# Shaping a helical minibinder against IraP

We began with a three-helix minibinder of 93 residues, its second and third helices lying against the target, the anti-adapter protein IraP.

Target sequence: MKNLIAELLVKLAQKEEEAKELTVQVEALEIVVTALLRHMEHDAQQALIQDIEQAIDQVTPCPPVNDHDAMLLQQYLKKLLRHPRS

Starting design: STRRKLESIKRRTEKLMKESEPNADKVIKNLEELAEIARRLSRRLFVLAIILINLVKEAKKEGSEKARKTIRIIRILIVKIVNVLLQIIEANN

Helix 2 supplied most of the interface. Its Leu48, Ile51, Leu52 and Leu55 covered a hydrophobic stretch including the target's Val33, Leu37 and Leu48, while its Arg44 formed a salt bridge with target Glu30. Helix 3 rested on target Leu22, Leu29 and Val32.

All structures and effects on binding were computed, not measured. Each design carried substitutions in the binder and was compared with the baseline, the best design up to that point.

## 1. Met17Glu and Asn54Arg

With Met17Glu and Asn54Arg, binding was predicted to be better. In helix 2, Arg54 gave up asparagine's contact with target Ile52 but paired its positive charge with target Asp51. In helix 1, Glu17 reached target Leu9, where methionine had no steady partner. The start of that helix also engaged, placing Thr2, Arg3 and Leu6 against the target's Thr23, Glu27 and Ala19. Either substitution could have been responsible, and both were carried forward.

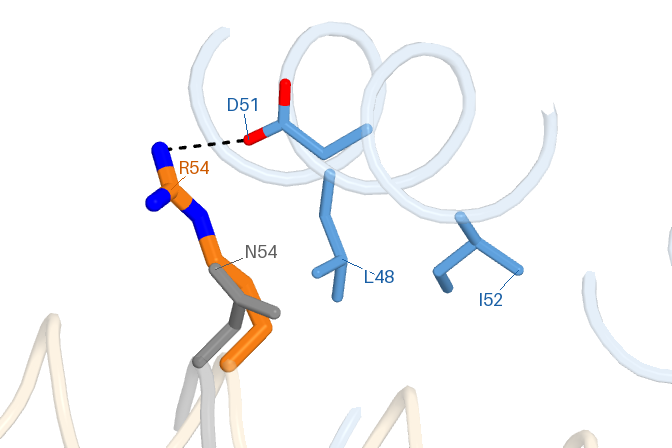
Asn54Arg beside target Leu48, Asp51 and Ile52, with the old side chain gray, the new one orange and target residues blue. Throughout, dashed lines are the polar contacts of just the one model drawn; the text counts only contacts that most of the models share.

## 2. Leu41Ala and Arg44His

Leu41Ala and Arg44His made a looser binder than the baseline in the predictions, and were dropped. In helix 2, Leu41 had covered target Leu22, Thr23 and Val26; the small alanine held none of them. His44 kept target Tyr76 but lost Val26 and the Glu30 salt bridge. The binder shifted, releasing the start of helix 1.

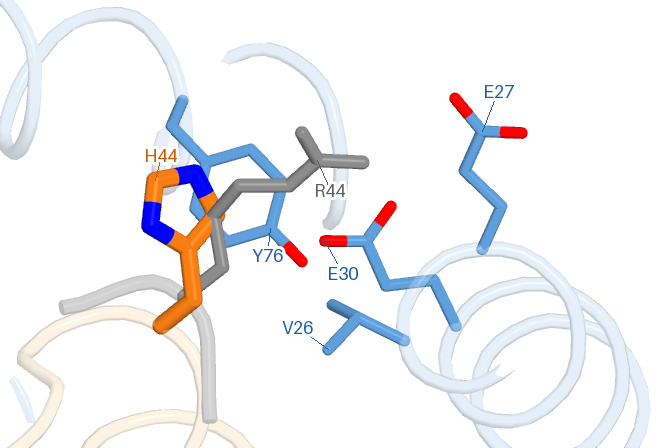
Arg44His with target Val26, Glu27, Glu30 and Tyr76.

## 3. Ala24Pro, Arg43Leu and Arg54Phe

Set against the baseline, the Ala24Pro, Arg43Leu and Arg54Phe variant had similar predicted binding and was not kept. Along helix 2, Pro24 left target Ile5, and Leu43 only grazed target Leu73. Phe54 traded the salt bridge for broader packing that added target Ile52 and Ala55. That may have offset the losses, which included contacts at the start of helix 1.

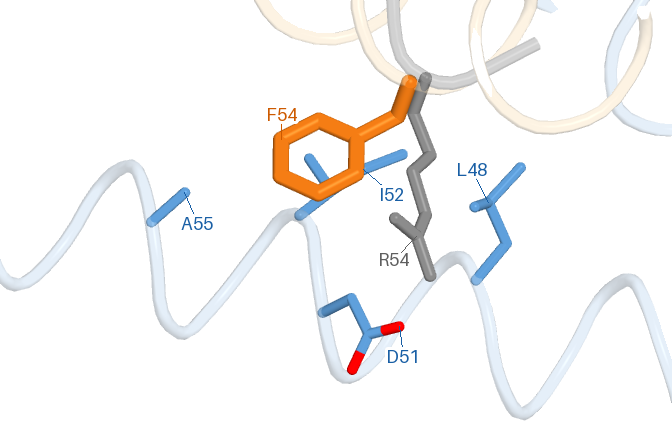
Arg54Phe with target Leu48, Asp51, Ile52 and Ala55.

## 4. Arg44Phe and Asn92Gln

When Arg44Phe and Asn92Gln were made, expected binding was far poorer, so the baseline stood. Phe44 retained target Val26 but lost Tyr76 and Glu30, and the binder moved. Asn92, at the end of helix 3, had only brushed target Lys15, and glutamine found no partner. The rigid ring at 44 seemed the likelier cause, though it was not tested alone.

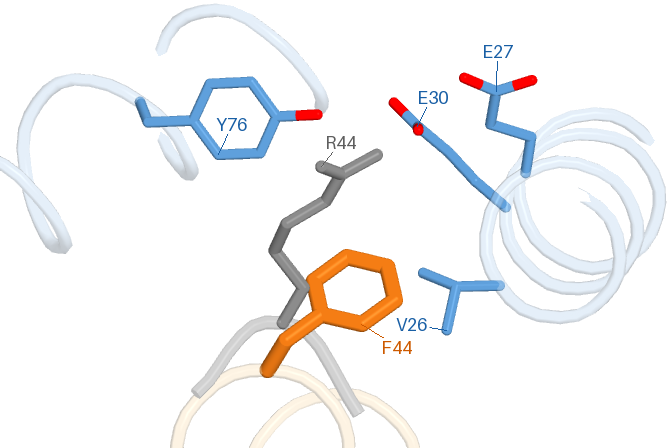
Arg44Phe with target Val26, Glu27, Glu30 and Tyr76.

## 5. Lys10Tyr, Leu41Ala and Leu48Ile

Lys10Tyr, Leu41Ala and Leu48Ile loosened modelled binding and were set aside. Tyr10 lost a marginal helix 1 contact with target Glu16, and Ala41 again gave up leucine's packing. Ile48 held target Leu29 and Glu30 but no longer reached Val33 or Leu80. Thinner hydrophobic coverage by helix 2 plausibly explained the decline.

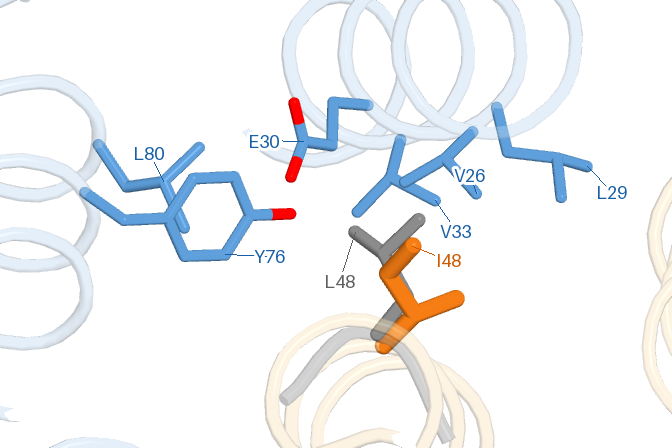
Leu48Ile with target Val26, Leu29, Glu30, Val33, Tyr76 and Leu80.

## 6. Ile28Leu

The Ile28Leu variant was about level with the baseline in computed binding and was not adopted. Neither side chain made steady target contact from this helix 2 position, so exchanging two similar hydrophobic residues presumably mattered little.

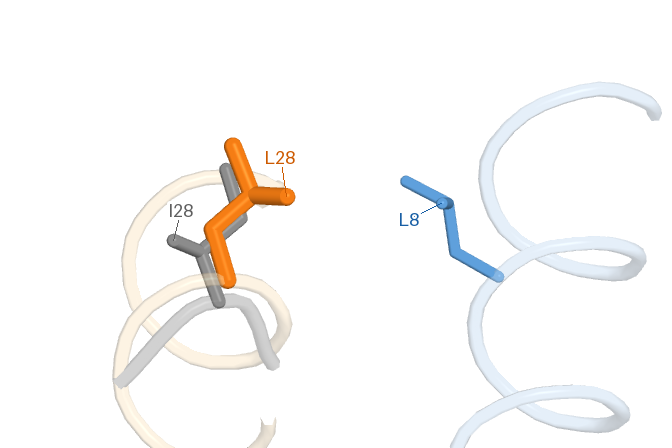
Ile28Leu with target Leu8.

## 7. Ile9Tyr and Ile88Met

With Ile9Tyr and Ile88Met, binding was predicted to be far poorer, and both were discarded. Met88 in helix 3 met target Leu22 just as isoleucine had. In helix 1, however, position 9 moved from target Glu16 to Ala13, and the contacts at the helix's start disappeared. The bulky tyrosine may have kept this helix from settling.

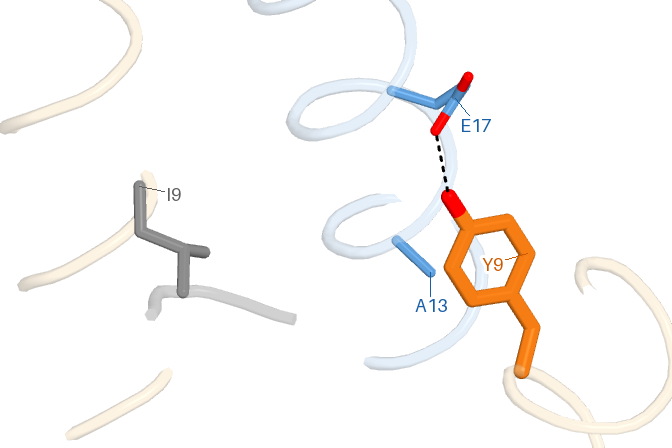
Ile9Tyr with target Ala13 and Glu17, the old binder overlaid on the new pose.

## 8. Lys15Glu and Glu17Met

Lys15Glu and Glu17Met gave a binder expected to be looser, leaving the baseline unchanged. Binder position 15 had no steady contact with either charge. Restoring Met17 removed the contact with target Leu9, and the start of helix 1 disengaged. This suggested that Glu17 had helped in design 1, although the accompanying charge reversal could also have mattered.

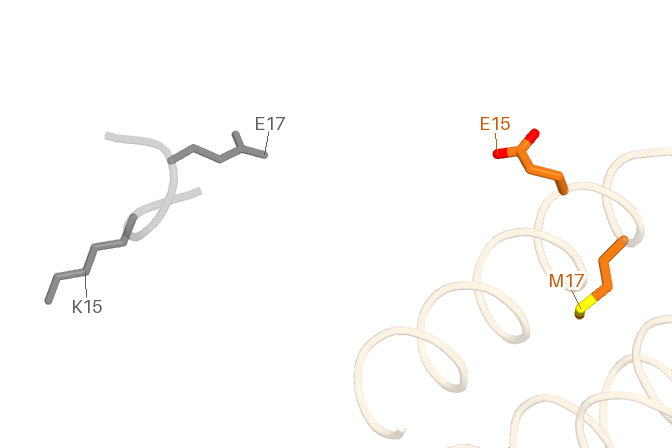
Glu17Met and Lys15Glu, the old binder overlaid on the new pose.

## 9. Leu41Glu and Ala91Ser

Compared with the baseline, the Leu41Glu and Ala91Ser variant showed inferior predicted binding and was dropped. Ser91 in helix 3 preserved the backbone hydrogen bond to target Lys15. Glu41 lost target Leu22, Thr23 and Val26 as the binder shifted, and a carboxylate was probably ill suited to that largely nonpolar patch.

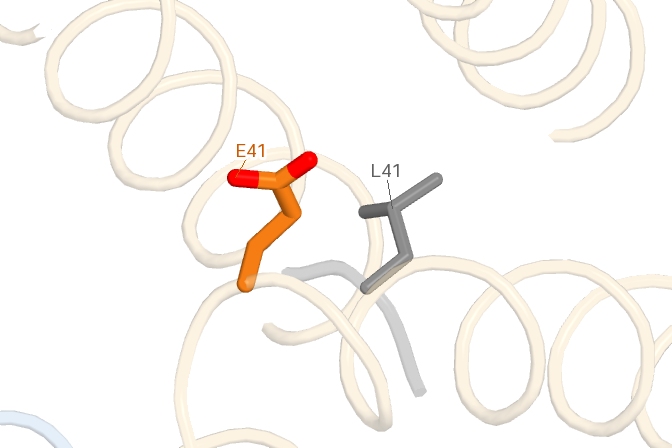
Leu41Glu, the old binder overlaid on the new pose.

## 10. Leu31Glu, Leu34Ala and Leu55Val

Once Leu31Glu, Leu34Ala and Leu55Val were introduced, computed binding was poorer, and none was kept. All three reduced helix 2 packing. Glu31 lost target Lys15 and scarcely reached Leu12, Ala34 lost target Lys15 and Glu16, and the shorter Val55 held target Leu48 without Leu37 or Met40. Their separate costs could not be distinguished.

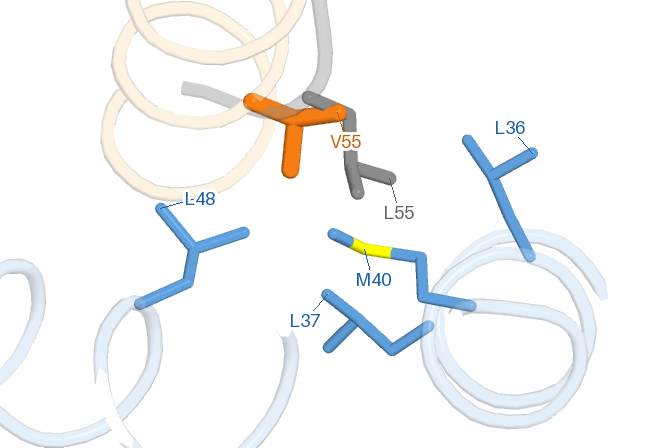
Leu55Val with target Leu36, Leu37, Met40 and Leu48.

## 11. Leu41Phe and Arg43Lys

Leu41Phe and Arg43Lys made the binder looser in the predictions, so the baseline remained. The binder shifted, Lys43 lost target Leu73, and Phe41 made none of leucine's contacts. Hydrophobicity alone seemed insufficient at 41, where the target may have needed leucine's size and shape.

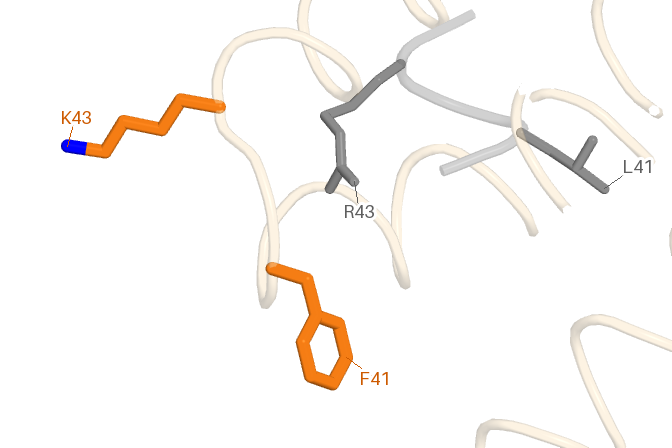
Leu41Phe and Arg43Lys, the old binder overlaid on the new pose.

## 12. Glu58His

Set against the baseline, the Glu58His variant had superior modelled binding and replaced it. Glu58, late in helix 2, had lacked a steady partner in the baseline, whereas histidine lay against target Met40, which binder Leu55 released. A largely neutral ring probably suited methionine better than a carboxylate did. Farther away, binder Arg43 gained target Leu72, and binder Phe46 gained target Leu73.

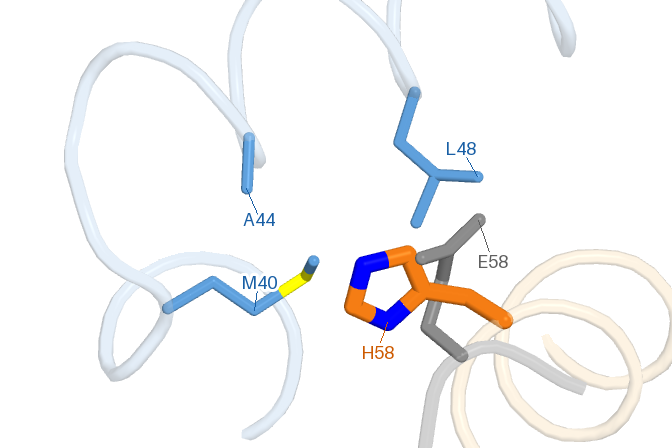
Glu58His with target Met40, Ala44 and Leu48.

## 13. Ile51Trp and Thr70Phe

With Ile51Trp and Thr70Phe, binding was expected to be far poorer, and both were rejected. Trp51 lost target Val33 while adding Leu37, Leu48 and Ile49. In helix 3, Phe70 exchanged a faint touch on target Leu36 for His39. But the binder moved, pulling Arg43 off target Leu72 and Leu73, and Arg44 off target Tyr76. The large rings may have won local contacts at the expense of overall fit.

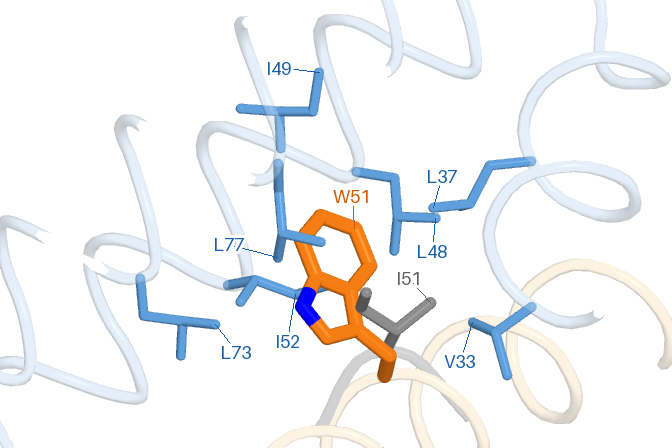
Ile51Trp with target Val33, Leu37, Leu48, Ile49, Ile52, Leu73 and Leu77.

## 14. Arg43Leu, Arg44Met and Gln87Tyr

Arg43Leu, Arg44Met and Gln87Tyr tightened predicted binding, and all three entered the baseline. Leu43 kept target Leu72 and Leu73 and added Asp69. Met44 gave up the salt bridge but held both target Val26 and Tyr76, which neither histidine nor phenylalanine had managed. A long, flexible chain therefore seemed more important there than charge. In helix 3, Tyr87 stayed on target Leu22 but lost the hydrogen bond to Gln25. No single substitution could be credited.

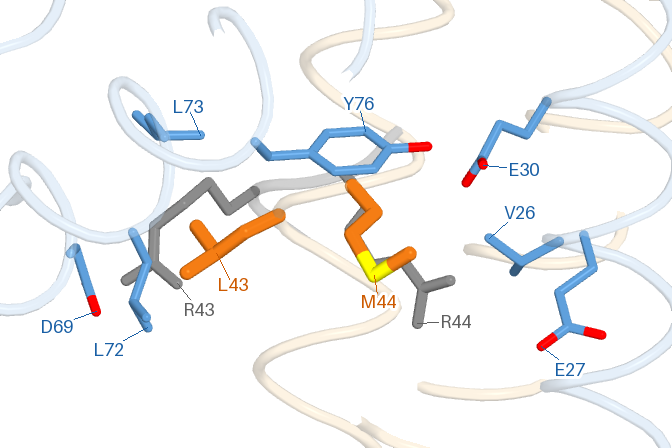
Arg44Met and Arg43Leu with target Val26, Glu27, Glu30, Asp69, Leu72, Leu73 and Tyr76.

## 15. Ile9Met and Leu52Tyr

The Ile9Met and Leu52Tyr variant was far inferior to the baseline in computed binding and was discarded. Met9 lost target Glu16, Tyr52 lost target Val33, and the start of helix 1 came away as the binder shifted. Both sites may have preferred compact, branched side chains.

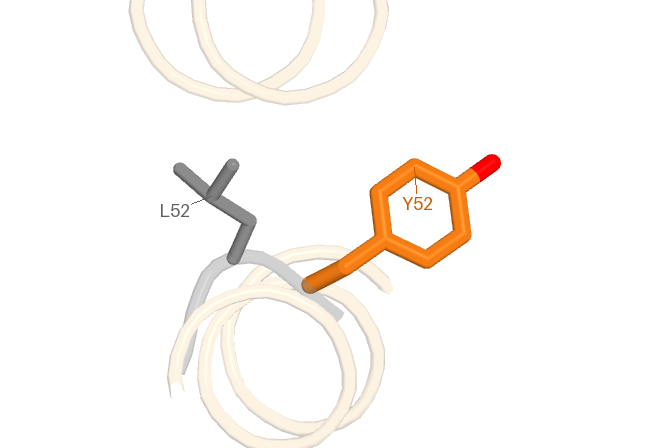
Leu52Tyr, the old binder overlaid on the new pose.

## 16. Ala24Pro, Leu55Ile and Tyr87Gln

When Ala24Pro, Leu55Ile and Tyr87Gln were made, predicted binding was comparable, and the baseline stayed. Pro24 retained target Ile5 this time, and Ile55 retained target Leu48. Gln87 only skimmed target Leu22 and Gln25, hinting that tyrosine had not been essential to the gain in design 14.

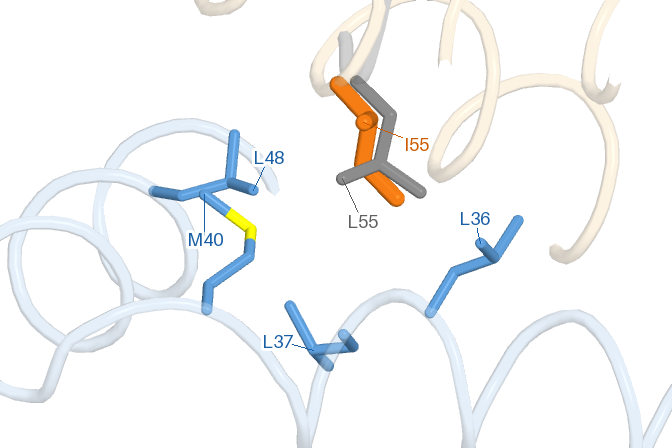
Leu55Ile with target Leu36, Leu37, Met40 and Leu48.

## 17. Leu16Phe, Leu31Met and Leu34Val

Leu16Phe, Leu31Met and Leu34Val made modelled binding much looser and were not kept. Phe16 in helix 1 lost a glancing contact with target Leu9. Met31 lost target Lys11, Leu12 and Lys15, while Val34 left target Lys15 and Glu16 and just brushed Ala19. As in design 10, replacing these two leucines accompanied a shift, suggesting that they helped seat the binder.

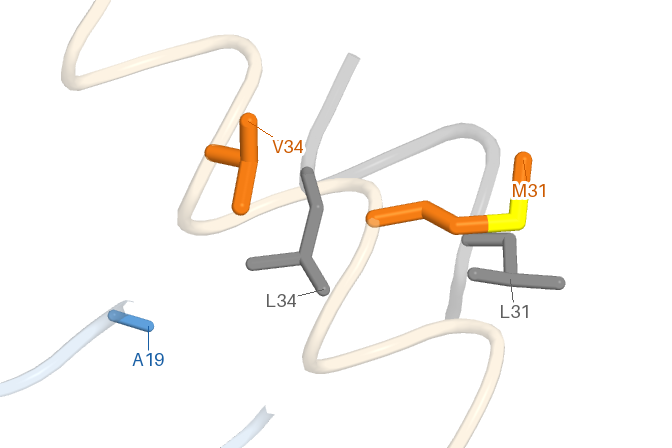
Leu31Met and Leu34Val with target Ala19, the old binder overlaid on the new pose.

## The final design and what IraP wanted

Design 14 was the best overall, with a confidently modelled interface and far better predicted binding than the start. It carried Met17Glu, Arg43Leu, Arg44Met, Asn54Arg, Glu58His and Gln87Tyr.

Final sequence: STRRKLESIKRRTEKLEKESEPNADKVIKNLEELAEIARRLSLMLFVLAIILIRLVKHAKKEGSEKARKTIRIIRILIVKIVNVLLYIIEANN

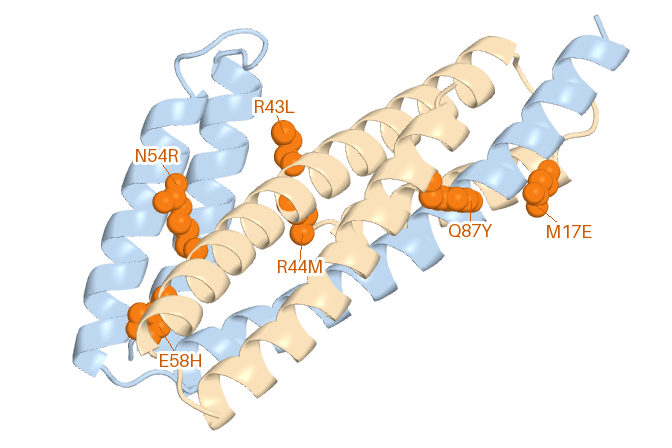
The final complex, with the target pale blue, the binder pale orange and side chains that differ from the start as orange spheres.

The predictions favored a closely fitted aliphatic face on binder helix 2: leucines at 31 and 34 around target Lys15, Leu41 on the target's Leu22, Thr23 and Val26, and Leu48, Ile51 and Leu52 around target Val33. Binder position 44 did best with a flexible chain spanning target Val26 and Tyr76, accompanied by Leu43 on target Leu72 and Leu73.

Around that core, they favored His58 against target Met40, the only gain traced to a single substitution. Arg54 complemented target Asp51, though its salt bridge appeared replaceable. Ile9 and Glu17 accompanied an engaged helix 1, and helix 3 supplied hydrophobic cover for target Leu22, Leu29 and Val32.

The changes to avoid, inferred from combined substitutions, were replacing the binder's leucines at 31, 34 or 41, and placing rings at 9, 44, 51 or 52. In these predictions, side chains that preserved the fit along the whole interface generally served better than added bulk.